Designing a Minibinder for a TetR Family Regulator

The binder covers a largely helical surface of a TetR family transcriptional regulator from Slackia heliotrinireducens, where aromatic and aliphatic side chains lie among serines, threonines and arginines. The binder has 67 residues and lays two helices against this surface. All structures and outcomes here come from computation, and none has been measured in a laboratory.

Target: MGSIDTMMLLGDTFVELSENLPFDKISVSDIVAASQKNRKTFYYHFESKTHLIRWIFRSDLARMLRDRFEESQLVFEPMTEESMPDLPYYVRLKTGVRSLDSSEFLRAFADVLQERKTYYRRALRSNEPDSLRTYLINLYTPALEDDIRFILSNRWLSESSIRFLAEFYSGAIITYIITKLSTSDDEDILEDMKHFTNIVHSSLEEQINQQQLRRMA

Starting binder: MDKKLKKQLYEFLEYLKEMLEEVKAKKVSADNKELKQVAIESLEKQIRMLERFLKEQDEKDAAEERQ

Backbone model:
Amino acid sequence: MGSIDTMMLLGDTFVELSENLPFDKISVSDIVAASQKNRKTFYYHFESKTHLIRWIFRSDLARMLRDRFEESQLVFEPMTEESMPDLPYYVRLKTGVRSLDSSEFLRAFADVLQERKTYYRRALRSNEPDSLRTYLINLYTPALEDDIRFILSNRWLSESSIRFLAEFYSGAIITYIITKLSTSDDEDILEDMKHFTNIVHSSLEEQINQQQLRRMA
Amino acid sequence: MDKKLKKQLYEFLEYLKEMLEEVKAKKVSADNKELKQVAIESLEKQIRMLERFLKEQDEKDAAEERQ
């Protein structure tokens, strides 16, 4: 069994165990016993249960993004100790611009959560500092900050305003998704996402068109 | 601050306020009660953060117009 197959097995095993037990009652020992692996195999792939939980989401998201977007559109994290640089987490539009408020990206993101809806409801419930919710906000805030800085330029906003908007908008998207997960019985995280799309995106399109016209001239 | 962006943020603020009232009113299953409370608290925080930010931007823009 290859390395990725083992990681997927450990992840799927944790998801299955979480159907019947709270996350804090599931130990690494429980995971390896249920998957017929050992602790050495677990720690070869993951530093902790928290790392596994983050990886489950990143793996689910990467699969969804690869299914829906061209390779040239996929955006990856920079290489750091804590990053997962082989897994796409974001996309750029066909014009080359990255946009967190893109309806196509947000739809893919929401579909990841909906495919394992019961699991992600439980995963997003935690408010611990190392929670999946905090991880997602921290993951996307730098990406959105870079997008805002690139498109809106410092001439319009101070650096502190750019950081605020990136953090605020990342949190607002996650809050919207949590809201829909908690209150939608059978549908449709996607149906009202129009209010979240195009706030930054409409400004981004205008700036891109101006930049493209300058390059062609 | 750009007038179009500020207008969009004020519209988004009103949308968040409407969503907060909808969430507060919606009955959910027992399994979802904790997540609903997280959503309410997150919405309230986001609303306060955006209100403060927009107030600051309005004050800054007003000061720049007087110069």

Each step alters the parent sequence, the best design so far, and is compared with it. Changes always refer to binder residues.

1. The binder's L50, in the second helix, rests against the target's F168. What happens when L50F offers that ring an aromatic partner? Prediction: the variant ranks lower, and the leucine stays. No reliable bound arrangement emerges. Aromatic rings can pair well, but this spot may lack room for a larger, stiffer side chain.

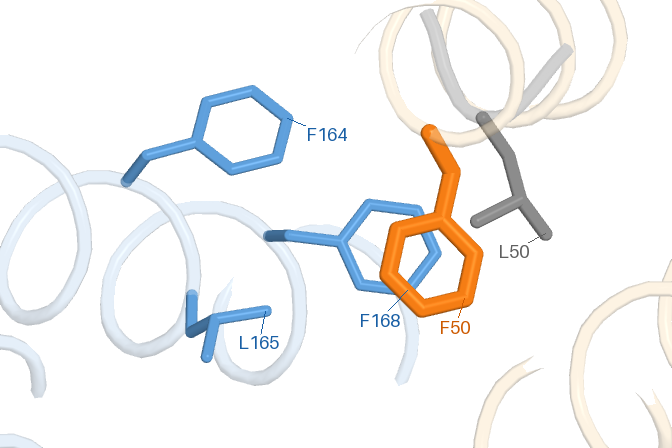
L50F beside the target's F164, L165 and F168, with the old side chain gray, the new one orange and target residues blue. Throughout, dashed lines are the polar contacts of just the one model drawn; the discussion ignores those that don't recur across predictions.

2. At the binder's tip, M1 grazes the target's L157, while E34 in the second helix lies against the target's R125 and forms a salt bridge with it. What do M1V and E34W do together? Prediction: this is expected to be a weaker binder, and both changes are dropped. Its position on the target is uncertain. Losing the charge pair is a plausible cause, though neither change is tried alone.

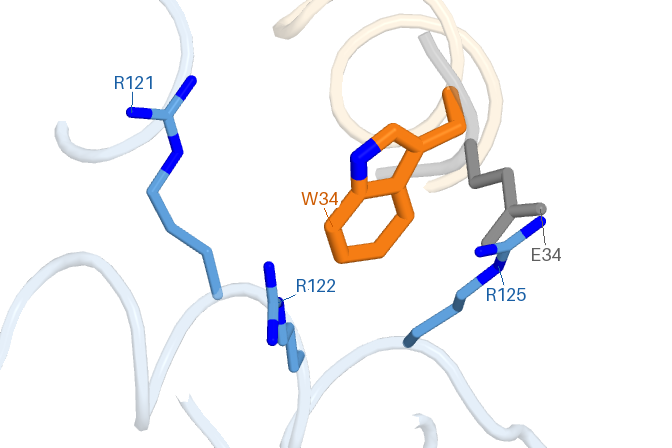
E34W near the target's R121, R122 and R125.

3. The binder's L5, early in the first helix, brushes the target's L157, and F53 in the second sits on the target's S161, F164 and L165. How do the polar replacements L5D and F53N fare? Prediction: the pair ranks lower and is discarded. There is no trustworthy complex to inspect, but both changes remove hydrophobic surface next to nonpolar target residues, so either could be responsible.

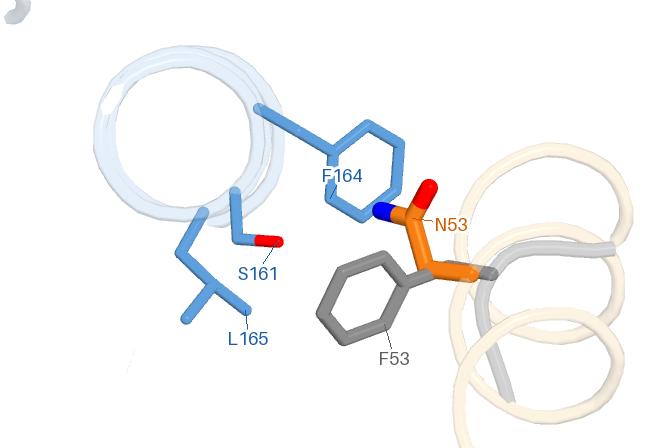
F53N, overlaid on the parent's pose, with the target's S161, F164 and L165.

4. In the binder's first helix, K4 just reaches the target's E206 and L9 contacts the target's L165; in the second, K36 skims the target's S182. What follows from K4Q, L9I and K36A? Prediction: a weaker binder is expected, so the parent sequence stands. The variant cannot be placed with confidence. Isoleucine branches closer to the backbone than leucine and may fit less well, but the three effects cannot be separated.

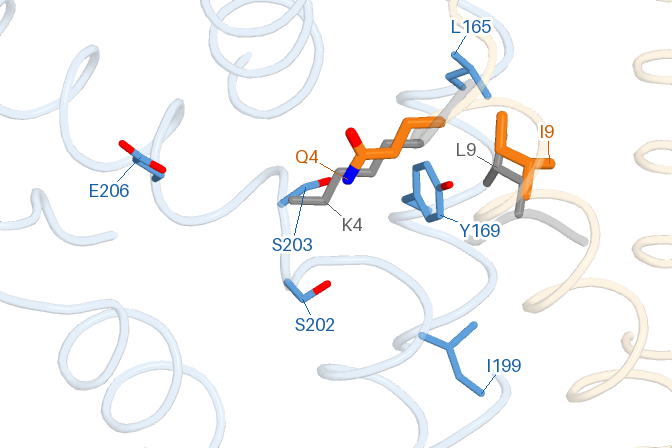
L9I and K4Q with target residues including L165, Y169 and E206.

5. The binder's F53 covers the target's S161, F164 and L165. What does one added hydroxyl, F53Y, bring? Prediction: the variant ranks higher and becomes the parent sequence. Y53 still lies against the target's S161 and F164, no longer against L165, and now hydrogen bonds to S161. Tyrosine probably suits this mixed patch by offering a ring to the phenylalanine and a polar tip to the serine.

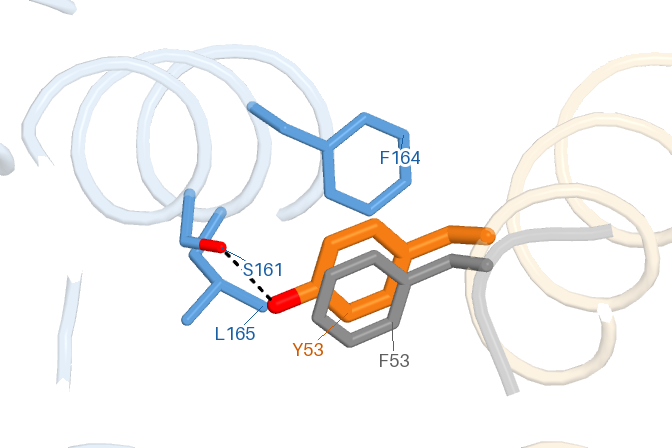
F53Y with the target's S161, F164 and L165.

6. Along the binder's second helix, V38 lightly touches the target's R125, R133 and I178, A39 nestles against I178 and T179, and L50 meets F168. What comes of V38Y, A39T and L50I? Prediction: this is expected to be a much weaker binder, and none of the three is kept. No dependable binding geometry appears. Two side chains grow and the third changes shape, so crowding is possible, though its source is unresolved.

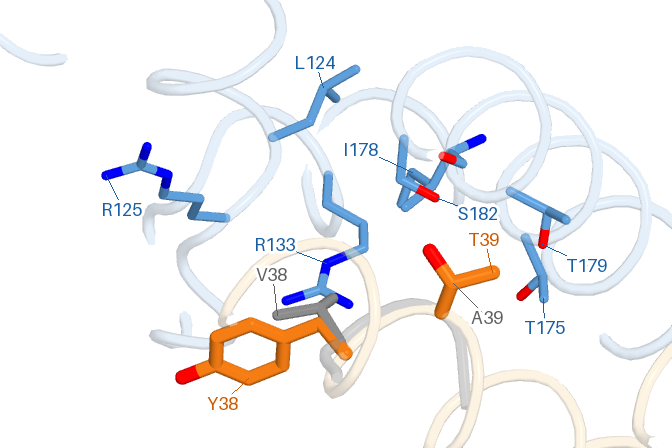
A39T and V38Y, overlaid on the parent's pose, near the target's R125, I178 and T179.

7. The binder's F12, in the first helix, sits among the target's F168, A172, F196 and I199, while L43 in the second leans on the target's T175. How does the interface respond to the larger side chains of F12W and L43F? Prediction: the variant ranks far lower and is set aside. It finds no convincing position on the target. One or both rings may overfill space that the original residues already occupy well.

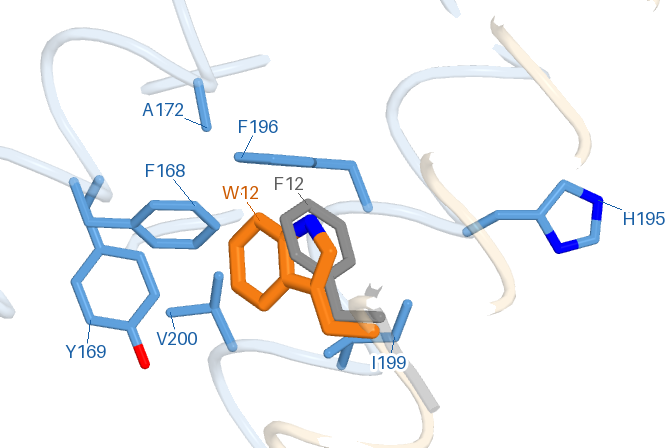
F12W among target residues including F168, A172, F196 and I199.

8. The binder's K60, late in the second helix, has no lasting contact with the target. Does trading its charge for a hydrophobic side chain, K60I, matter? Prediction: the ranking is essentially unchanged, and the parent sequence keeps its lysine. I60 also stays clear of the target, which probably explains the indifference.

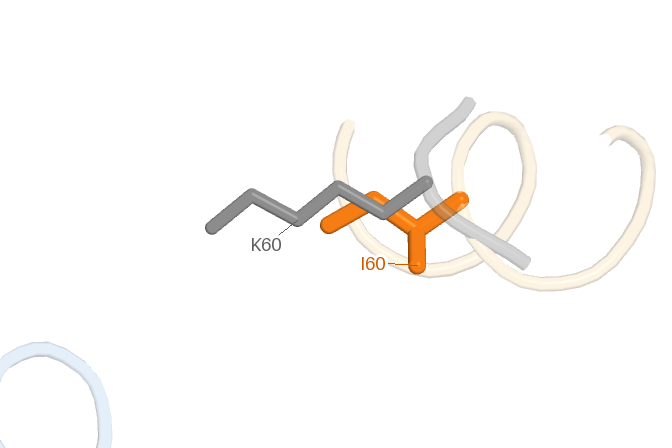
K60I, with no target residue near enough to draw.

9. The binder's loop residue K26 rests on the target's T183, and V38 sits at the fringe of the target's R125, R133 and I178. What is the effect of K26R with V38Y? Prediction: a much weaker binder is expected, and neither change goes forward. The bound arrangement is unresolved. Both variants containing V38Y fall sharply, and K26R preserves charge, so suspicion rests on the bulky tyrosine, although it is never tried alone.

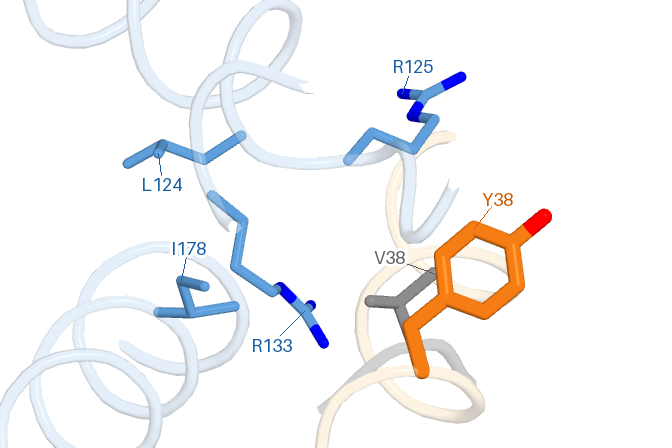
V38Y near the target's L124, R125, R133 and I178.

10. The binder's V23, near the end of the first helix, makes only glancing contact with the target's T179. What about V23T, similar in shape but polar? Prediction: it ranks higher and is carried forward. T23 settles against the target's T179. Elsewhere, the binder's L9 gains contact with the target's I199 and L50 with F164, while the binder's Q46 moves its hydrogen bond from the target's backbone at A172 to that at F168. The benefit may come from a small reseating of both helices.

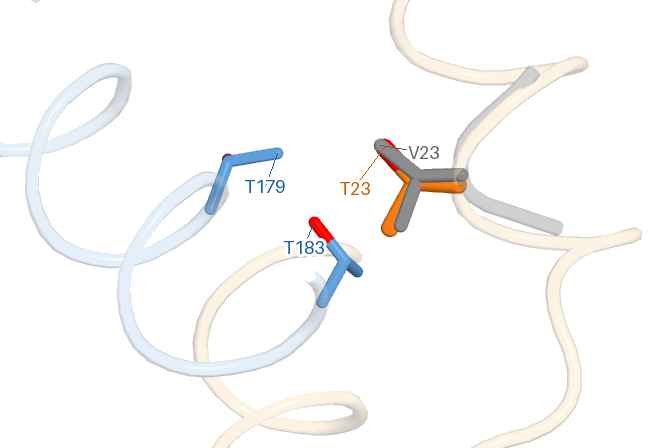
V23T beside the target's T179 and T183.

11. The binder's K4 now forms a salt bridge with the target's E206, M49 lies on the target's F164 and F168, and Y53 hydrogen bonds to the target's S161 while touching F164. Where do K4R, M49L and Y53Q lead? Prediction: the variant ranks far lower, leaving the parent sequence in place. No credible complex forms. Glutamine can hydrogen bond, as can the asparagine of step 3, but neither has a ring. That may be the problem, though other changes accompany both.

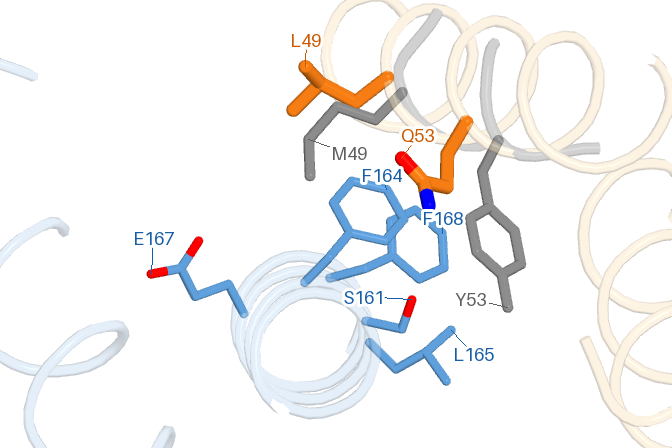
Y53Q and M49L near the target's S161, F164 and F168.

12. The binder's Q8, in the first helix, touches the target's I199 and hydrogen bonds to S202, whereas R52 in the second has no persistent target partner. How do Q8H and R52K compare? Prediction: this is expected to be a stronger binder, and both changes are kept. H8 retains the I199 contact without the hydrogen bond, and K52 remains free. The binder's F12 gains the target's Y169, while L9 loses I199. Repacking along the first helix may help, but neither change can be credited alone.

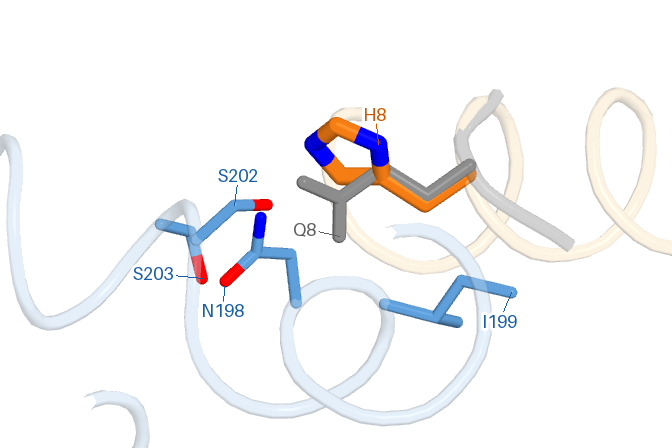
Q8H near the target's N198, I199, S202 and S203.

13. The binder's K4 now only grazes the target's E206, and A30 and K45 in the second helix make no regular target contact. What results from K4E, A30E and K45H, which make the binder more negative? Prediction: the variant ranks higher, and all three enter the parent sequence. None of the new residues holds a steady contact with the target, although the binder's M49 regains the target's F168. The contacts do not clearly explain this gain.

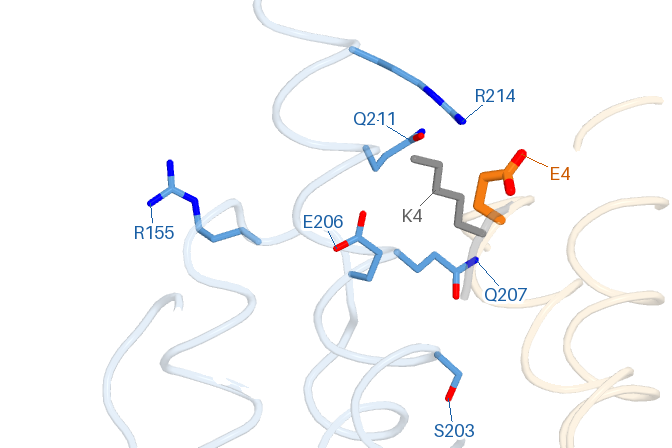
K4E with target residues including R155, E206 and R214.

14. The binder's L35, in the second helix, is surrounded by the target's R121, L124, R125, I178, L181 and S182. How does L35K fare there? Prediction: it is expected to be a much weaker binder, so the leucine remains. K35 touches only the target's R121 and S182, bringing its positive charge close to that of R121. The binder's N32 also loses those two residues, and M19 loses the target's T179. Repulsion and lost hydrophobic packing probably act together.

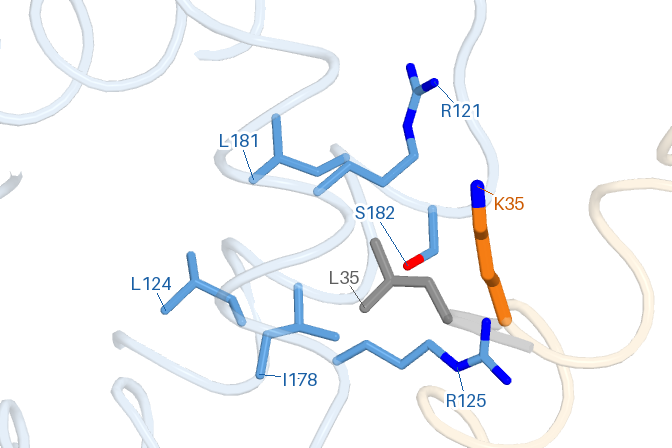
L35K among the target's R121, L124, R125, I178, L181 and S182.

15. The binder's E41, midway along the second helix, brushes the target's loop residue N127. What does removing its charge with E41N do? Prediction: the variant ranks about level and is not adopted. N41 has no stable target contact, while the binder's V38 picks up the target's R133. The original contact seems to contribute little.

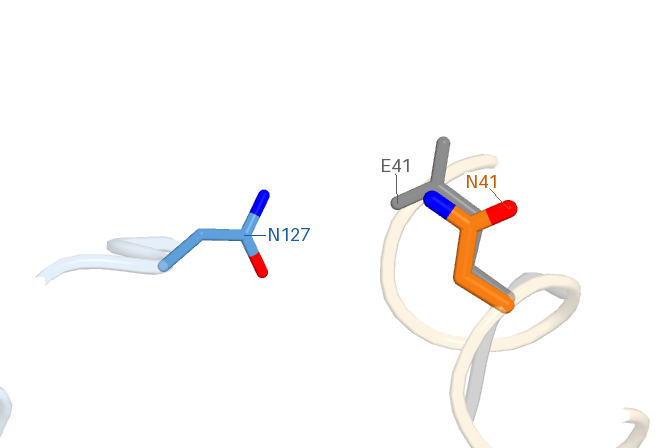
E41N near the target's N127.

16. The binder's A39 lies against the target's I178 and T179. What happens with the larger, more hydrophobic A39V? Prediction: the variant ranks far lower, and alanine is retained. No reliable placement is found. The helices probably approach too closely here for a branched side chain, which would also fit the result with A39T in step 6.

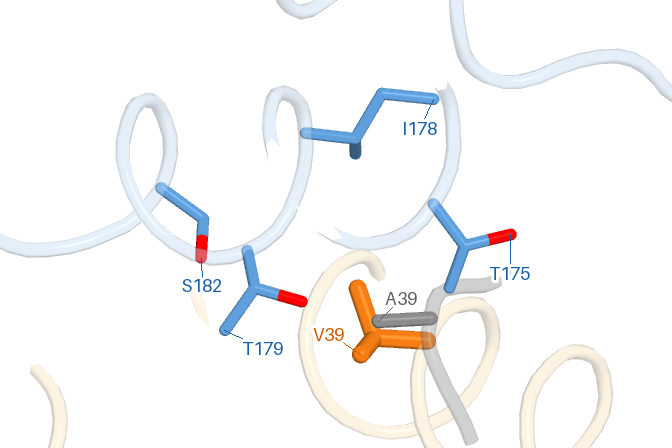
A39V with the target's T175, I178, T179 and S182.

The best design comes from step 13 and carries K4E, Q8H, V23T, A30E, K45H, R52K and F53Y. It ranks far higher than the starting binder, with a confidently predicted interface.

Final binder: MDKELKKHLYEFLEYLKEMLEETKAKKVSEDNKELKQVAIESLEHQIRMLEKYLKEQDEKDAAEERQ

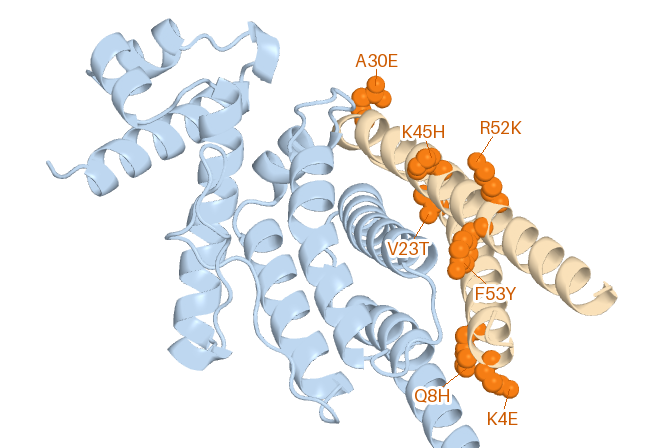
The whole final complex, with the target pale blue, the binder pale orange and side chains that differ from the start as orange spheres.

What does this target want? The predictions favor hydrophobic side chains of well-matched size: the binder's L35 among the target's L124, I178 and L181, a small A39 against I178 and T179, and L50 against F164 and F168. The binder's F12 fills the site around the target's F168, Y169, F196, I199 and V200, though it is never varied alone.

Polar groups are favored in particular places, with tyrosine at binder position 53 reaching the target's S161 and threonine at position 23 meeting T179. The modelled interface also keeps a salt bridge from the binder's E34 to the target's R125 and a hydrogen bond from Q46 to the target's backbone at F168.

The predictions argue most directly against positive charge at binder position 35, branching at 39 and phenylalanine at 50. Less certainly, they discourage larger rings at 12, 38 and 43, and removal of the ring at 53.